Mutating a minibinder against a Helicobacter putative glycoprotease family protein

Target sequence: MLTTKEGHKPCALVVLSLESPVQMGVYVEGKLTQAFESSEKASVALAALSAQAIAWCTSYKLNLEAIFYATGPGSFSAMKLTHVFLHTLSVAQNIPLFGALGFVFNAYQPIKAFGKNYYCYKHGQITLCVLEEATTTPMQLPDFLDPKLFAKNPKPLYLLPPV

Starting binder sequence: DDRKEFEKFLEDLKEFFSEKSYKFLMKMYKSLSEEEKKEGKKPDNPKQLYIVFKAMYEMVKEKTGGKDTKAIKFFDEIGKKFEKVIKKEQ

Computed backbone of the complex, before any changes:
Amino acid sequence: MLTTKEGHKPCALVVLSLESPVQMGVYVEGKLTQAFESSEKASVALAALSAQAIAWCTSYKLNLEAIFYATGPGSFSAMKLTHVFLHTLSVAQNIPLFGALGFVFNAYQPIKAFGKNYYCYKHGQITLCVLEEATTTPMQLPDFLDPKLFAKNPKPLYLLPPV
Amino acid sequence: DDRKEFEKFLEDLKEFFSEKSYKFLMKMYKSLSEEEKKEGKKPDNPKQLYIVFKAMYEMVKEKTGGKDTKAIKFFDEIGKKFEKVIKKEQ
Repeated sequence: MLTTKEGHKPCALVVLSLESPVQMGVYVEGKLTQAFESSEKASVALAALSAQAIAWCTSYKLNLEAIFYATGPGSFSAMKLTHVFLHTLSVAQNIPLFGALGFVFNAYQPIKAFGKNYYCYKHGQITLCVLEEATTTPMQLPDFLDPKLFAKNPKPLYLLPPV
Repeated sequence: DDRKEFEKFLEDLKEFFSEKSYKFLMKMYKSLSEEEKKEGKKPDNPKQLYIVFKAMYEMVKEKTGGKDTKAIKFFDEIGKKFEKVIKKEQ
């Protein structure tokens, strides 16, 4: 449903905060329209980038209608902090929150866990793999947002045990 | 015990906070009622989410020296809206 305010177009925010730099993208009609990033720790970057993105949306007459994010796997502390911040923002702004696994954002490549261990996505499951040569792809904002890849009101992935 | 789970959660966040902002967080945690400390099984209850959010606000103020007025105003506005939501759910 398109809800306009003074003719404002709807937009969505995508948040990648499990890796450095923290990234946020504004999507209009499903297309990445503006990106923001910060090399600060997530405790600072999440708020700073959200403030920038929302101000940018306001200046371009965009109405933020949804937030999408990478839920994990990743650092437990990063996942926990991200959960707190985005769920607080969602409640405070009355905007729905959607989550997907980080594999959606890195072409389903392994995600670093600890040492030589990586989270791997195989046959619809997350497994722990040992990789001798650490070849990874950073999470990246996709050019196009596909809402079908996300679940509404995601539970924090940090509840999964580490291996 | 749900309380142990949330205390572990707070301890894991220590690396993101300065000594000052983490002390602020733990002060707010200690001021929660016994019932508020024990609420678990759901995604974190609103009051538990709020104390962490307030600590992030303190960290941003400390890191920026209060000079990032957009982030400060953002935190103030969001915090006030969240407090209203918490009060209505009581």

All structures and binding effects described here are predicted by computation, not measured in a laboratory.

Trial 1. D12E changes a binder helix 1 residue that forms a salt bridge with target Lys80, and K70L changes a helix 4 lysine that grazes target Ala51. The pair is predicted to boost binding and becomes the template, the best design so far, on which further mutations are made. Glu12 keeps the salt bridge, while Leu70 lies against target Ala51, Gln52 and Ala55. Leucine plausibly suits this alanine-rich surface better than a charged side chain, though neither mutation is tested alone.

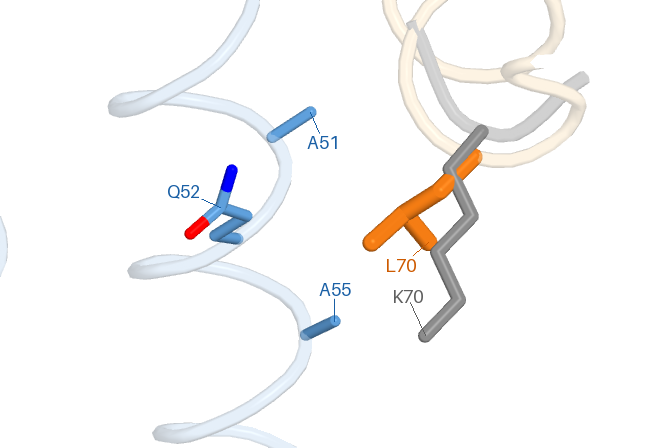
K70L beside target Ala51, Gln52 and Ala55, with the old side chain gray, the new one orange and target residues blue. Dashes in these pictures mark polar contacts in a single prediction; the description keeps to bonds found in a majority of the models.

Trial 2. P46L replaces a proline in binder helix 3 that has no stable contact with the target. Predicted binding is stronger, and Leu46 joins the template. The leucine makes no stable contact either. It may steady the helix, but the contacts do not explain the gain.

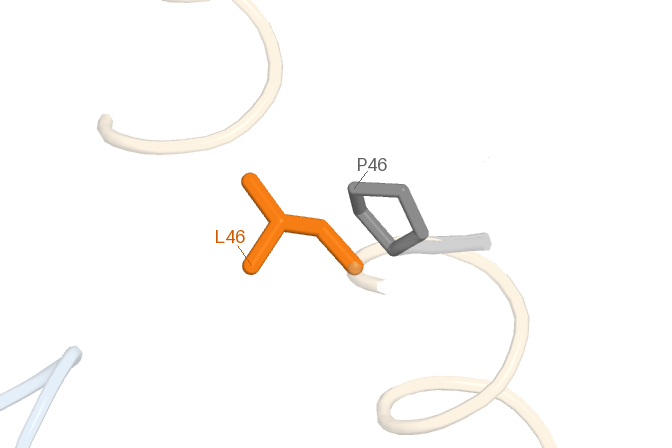
P46L, with no target residue near enough to draw.

Trial 3. L49S removes a helix 3 leucine resting on target Val84 and His87. F74L shrinks a helix 4 ring that touches target Ala47, Ser50, Ala51, Ile54, Phe85 and Leu89. The combination is predicted to be harmful and is dropped. Ser49 only brushes the target, and Leu74 retains just Ala51 and Ile54. Underfilling this largely nonpolar pocket is the likelier cost.

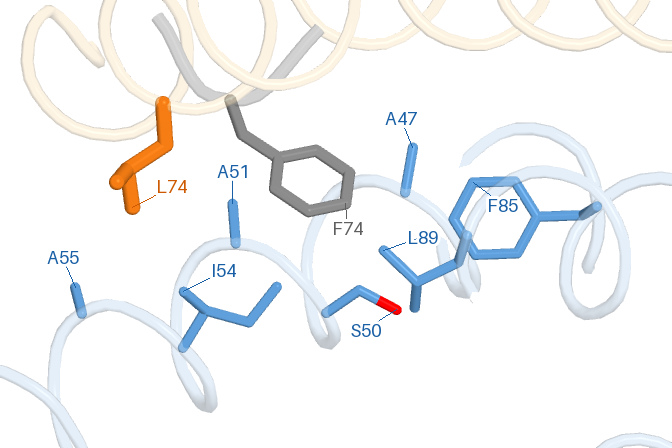
F74L among target Ala47, Ser50, Ala51, Ile54, Phe85 and Leu89.

Trial 4. D44Q, in a binder loop, and E89K, in helix 4, change residues without lasting target contacts. M56L changes a helix 3 methionine lying against target Ser43, Leu46, Leu81 and Phe85. Predicted binding is far weaker, so the template stands. The variant cannot be placed reliably on the target, and this trial cannot separate the mutations.

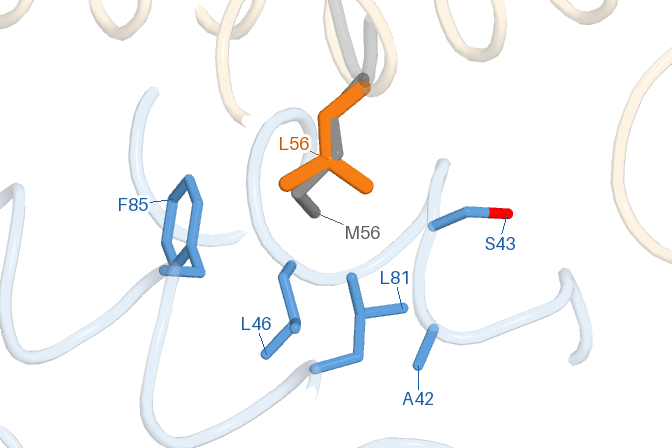
M56L near target Ser43, Leu46, Leu81 and Phe85, with the variant overlaid on the template's pose.

Trial 5. D44Q alone removes the charge from that noncontacting loop aspartate. It is predicted to diminish binding sharply and is discarded. Gln44 also stays off the target, while binder Met56 loses touch with target Leu46. Asp44 may help position the start of helix 3, as aspartates often do by capping a helix. This mutation could account for much of trial 4.

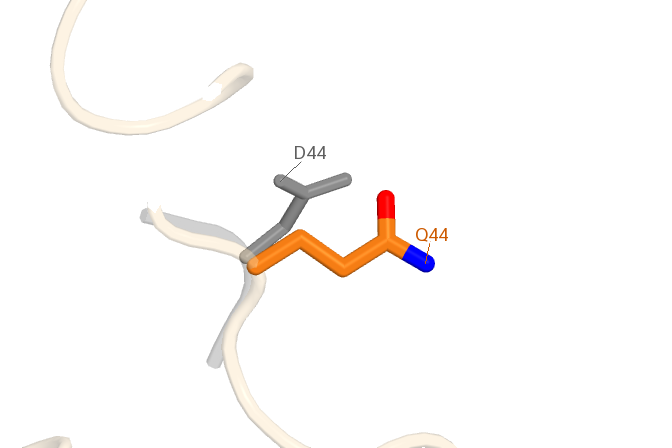
D44Q, with no target residue within drawing range.

Trial 6. E12D shortens the binder glutamate touching target Phe76 and pairing with Lys80. K63A removes a helix 3 lysine that pairs with target Glu40 and rests on Val44, and F82A removes a helix 4 ring covering target Thr88, Val91 and Ala92. The set is predicted to be very harmful and is not kept. No dependable pose emerges. Since Asp12 formed the salt bridge in the starting design, the alanines are the likelier causes.

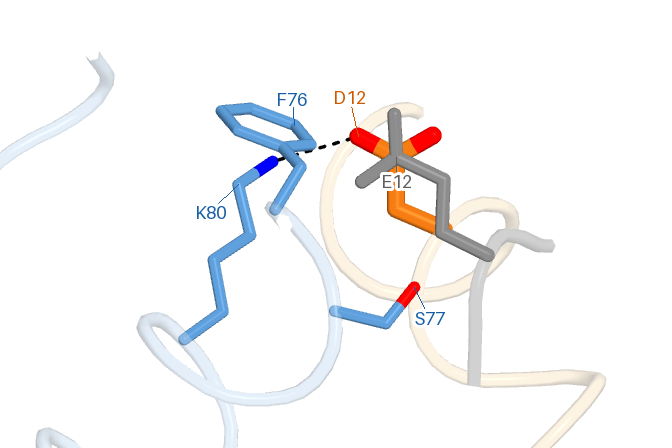
E12D beside target Phe76, Ser77 and Lys80.

Trial 7. D44Q is combined with Y50L in binder helix 3; neither old residue holds a target contact. Predicted binding is much weaker, and both are dropped. The variant's placement is uncertain. Losing Asp44 may be explanation enough, so little is learned about Tyr50.

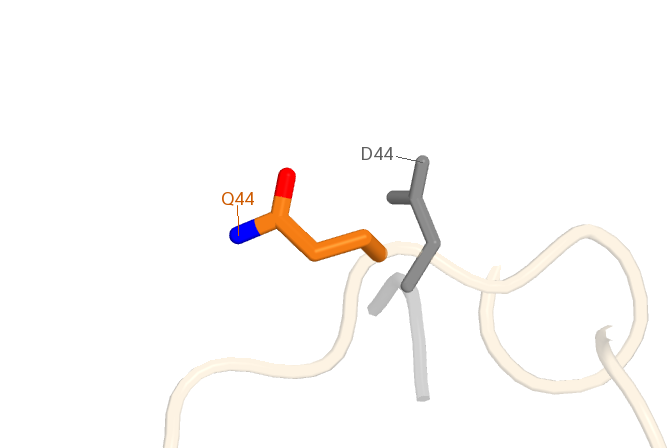
D44Q overlaid on the template's pose, with no target residue close enough to show.

Trial 8. F16W enlarges a helix 1 ring touching target Ser43, Ser77, Ala78 and Leu81. F53D replaces a helix 3 ring on target Phe85 and Thr88, and V85M lengthens a helix 4 residue on target Val91. Together they are predicted to diminish binding greatly, leaving the template unchanged. There is no trustworthy pose to inspect. Burying Asp53 against a nonpolar surface is a plausible cause, as is crowding by the larger side chains.

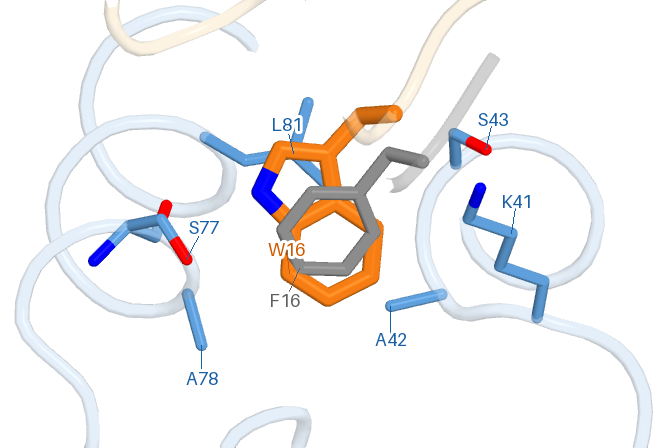
F16W near target Ser43, Ser77, Ala78 and Leu81.

Trial 9. Y50L alone replaces the binder tyrosine, which has no persistent target contact. This is predicted to be harmful and is set aside. Leu50 makes no such contact either, so the interface offers no explanation; the tyrosine may support the binder's own fold.

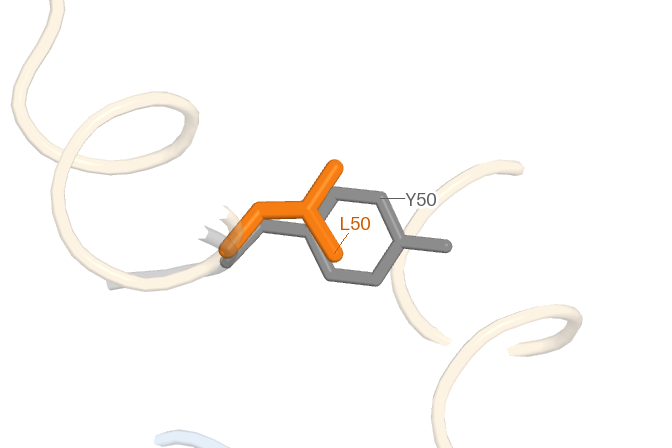
Y50L, with no target residue near enough to appear.

Trial 10. F16D replaces the binder ring lying on target Ser43, Ser77, Ala78 and Leu81. In helix 3, N45S changes a noncontacting residue and M59H a methionine resting on target Val44. The trio is predicted to be helpful and becomes the template. Asp16 keeps a backbone hydrogen bond to target Ser43 and bonds to Ser77, which binder Glu15 releases. His59 settles against target Ser43, while binder Lys63 loses its salt bridge. Polar groups may suit this serine-lined edge, but no mutation earns individual credit.

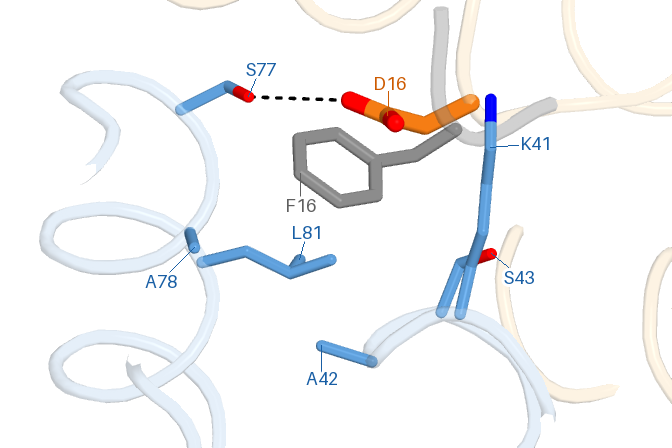
F16D near target Ser43, Ser77, Ala78 and Leu81.

Trial 11. E12V replaces the binder glutamate lying on target Phe76, and D68V a loop aspartate that skims target Ala48. Predicted binding is weaker, and neither is retained. Val12 still touches Phe76, Val68 has no stable contact, and binder Asp16 and His59 lose their hold on target Ser43. Valine cannot pair with nearby target Lys80, which may contribute.

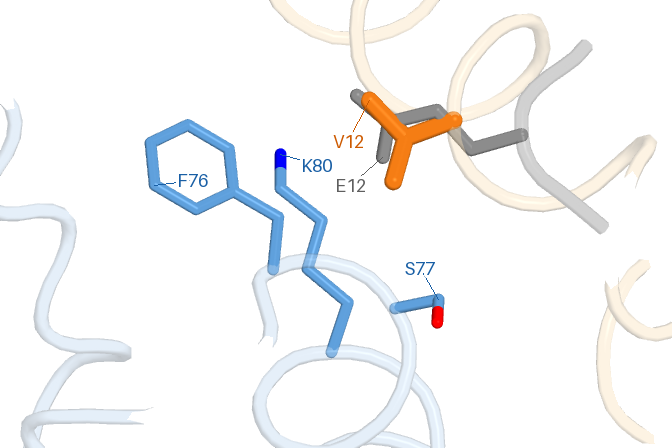
E12V beside target Phe76, Ser77 and Lys80.

Trial 12. L46V alters the binder leucine, which now grazes target Val91, and E77L a helix 4 glutamate touching target Met1. The pair is predicted to be strongly harmful and is rejected. Neither new residue keeps a contact. Such peripheral losses hardly explain the drop; valine's poorer fit in helices or the extra exposed nonpolar surface may matter.

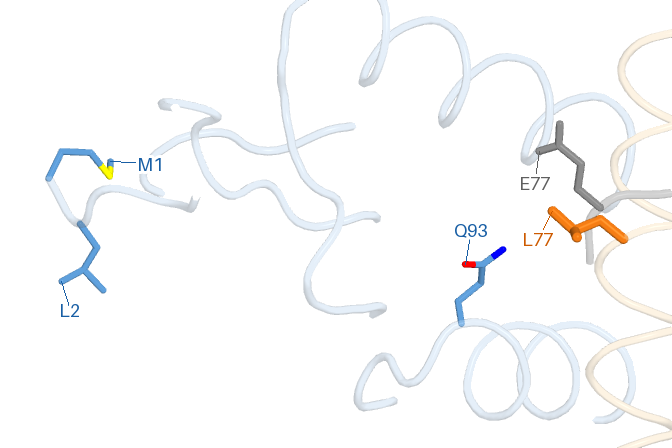
E77L near target Met1, Leu2 and Gln93.

Trial 13. M56V shortens the binder methionine touching target Ser43, Leu46, Leu81 and Phe85, while H59Y enlarges the histidine on target Ser43. Predicted binding is far weaker, so the template remains. Tyr59 reaches target Ser43 and Val44, but Val56 only skims Ser43 and Leu81. Valine is probably too short for this central position.

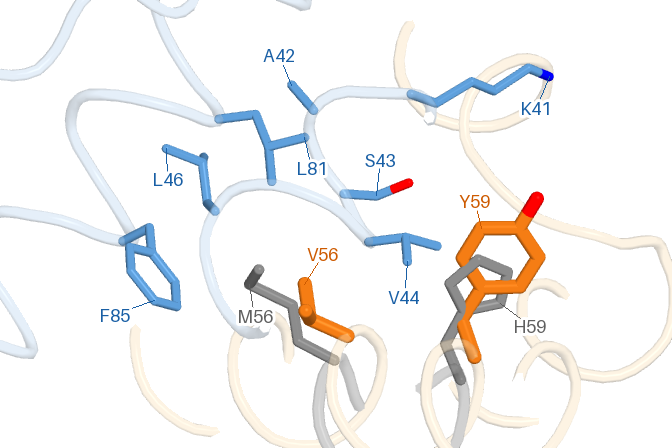
M56V and H59Y near target Ser43, Val44, Leu46, Leu81 and Phe85.

Trial 14. L49S again removes the binder leucine on target Val84 and His87, now alongside M56L at the methionine that reaches target Ser43, Leu46, Leu81 and Phe85. The pair is predicted to boost binding and is carried forward. Ser49 makes only glancing contacts, while Leu56 sits firmly on target Ser43 and Leu81. Leucine may offer enough reach with less flexibility than methionine, though its effect is not isolated. The result points to the other mutations as the trouble in trials 3 and 4.

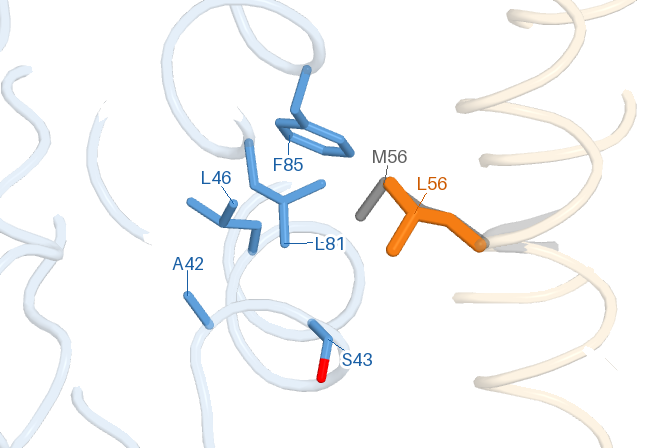
M56L near target Ser43, Leu46, Leu81 and Phe85.

Trial 15. L13V trims a helix 1 leucine resting on target Leu81. It is predicted to be harmless but brings no clear gain, so Leu13 stays. Val13 touches target Ser77 instead, and binder Asp16 picks up Leu81, which may compensate.

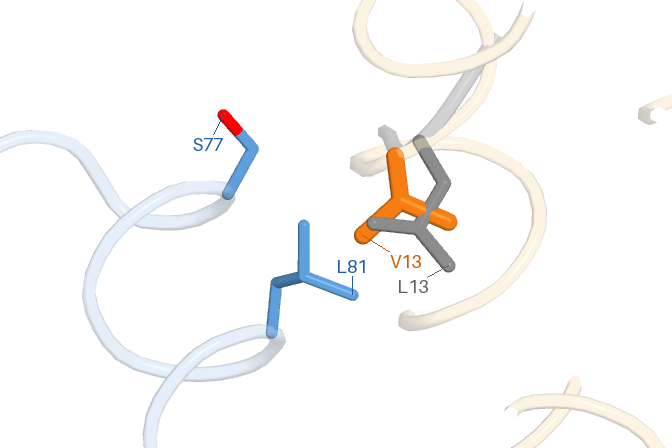
L13V beside target Ser77 and Leu81.

Trial 16. D16S changes the binder aspartate bonded to target Ser43 and Ser77, and F74I replaces the ring nestled among target Ala47, Ser50, Ala51, Ile54, Phe85 and Leu89. These are predicted to diminish binding severely and are dropped. Ser16 keeps only the backbone bond to Ser43. Ile74, like Leu74 earlier, reaches just Ala51 and Ile54, again suggesting that the pocket needs a ring, although the lost Ser77 bond may share the blame.

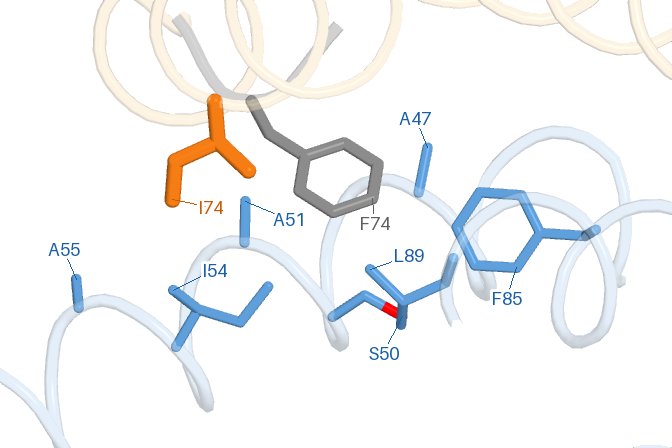
F74I among target Ala47, Ser50, Ala51, Ile54, Phe85 and Leu89.

Trial 17. F6V shrinks a noncontacting helix 1 residue. K81Y replaces a helix 4 lysine that lies on target Ala92 and hydrogen bonds to Gln93. Predicted binding is weaker, and the template is kept. Val6 stays off the target; Tyr81 retains Ala92 but loses the bond. That loss, or looser packing within the binder without Phe6, could be responsible.

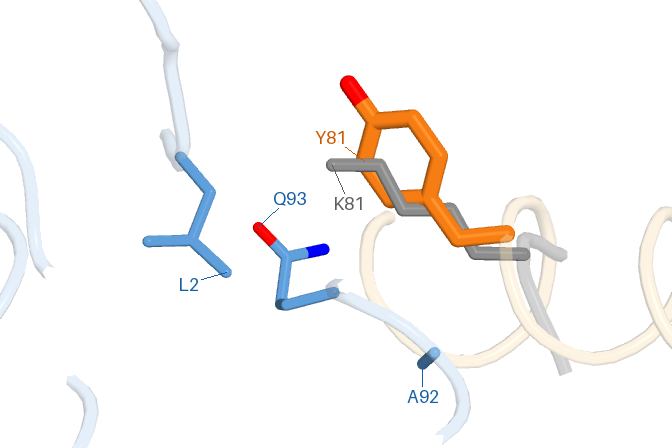
K81Y near target Leu2, Ala92 and Gln93.

Trial 18. H59Y alone replaces the binder histidine, which now both touches and hydrogen bonds to target Ser43. Predicted binding is essentially unchanged, and His59 stays. Tyr59 spreads over target Lys41, Ser43 and Val44, apparently trading the bond for broader contact. This supports M56V as the main cost in trial 13.

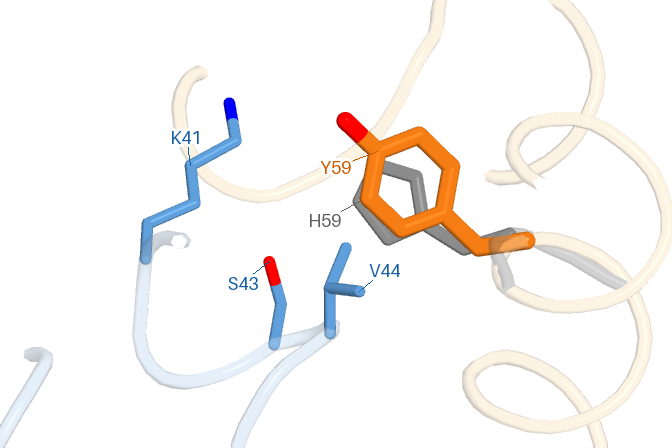
H59Y beside target Lys41, Ser43 and Val44.

The best design overall comes from trial 14 and carries D12E, F16D, N45S, P46L, L49S, M56L, M59H and K70L. Its modelled interface is confident, and its predicted binding is far stronger than the starting design's.

Final binder sequence: DDRKEFEKFLEELKEDFSEKSYKFLMKMYKSLSEEEKKEGKKPDSLKQSYIVFKALYEHVKEKTGGKDTLAIKFFDEIGKKFEKVIKKEQ

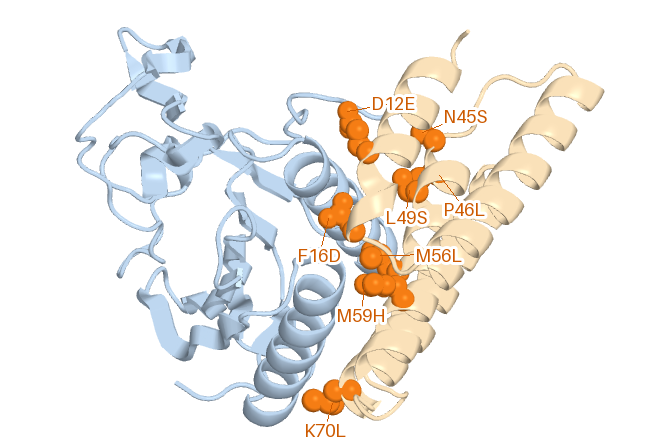
The final complex, with the target pale blue, the binder pale orange and side chains that differ from the start as orange spheres.

The predictions favor nonpolar coverage of the target's helices. Binder Phe74 fills the pocket from target Ala47 to Leu89, Leu70 covers target Gln52 and Ala55, and Leu56 sits on target Ser43 and Leu81. Binder Phe9, Val52, Phe53, Ile78, Phe82 and Val85 cover the stretch from target Lys80 to Gln93, though none is tested individually.

At the edges, they favor polar partners: binder Glu12 for target Lys80, Asp16 for target Ser77 and Lys81 for target Gln93. Binder position 59 accepts histidine or tyrosine, position 13 leucine or valine, and position 49 can be as small as serine.

They argue against smaller aliphatic residues at binder position 74, valine at 56, a charge at 53 and alanine at 82, all on evidence from combined mutations. Single mutations favor keeping binder Asp44, Leu46 and Tyr50, even though none makes a lasting contact with the target.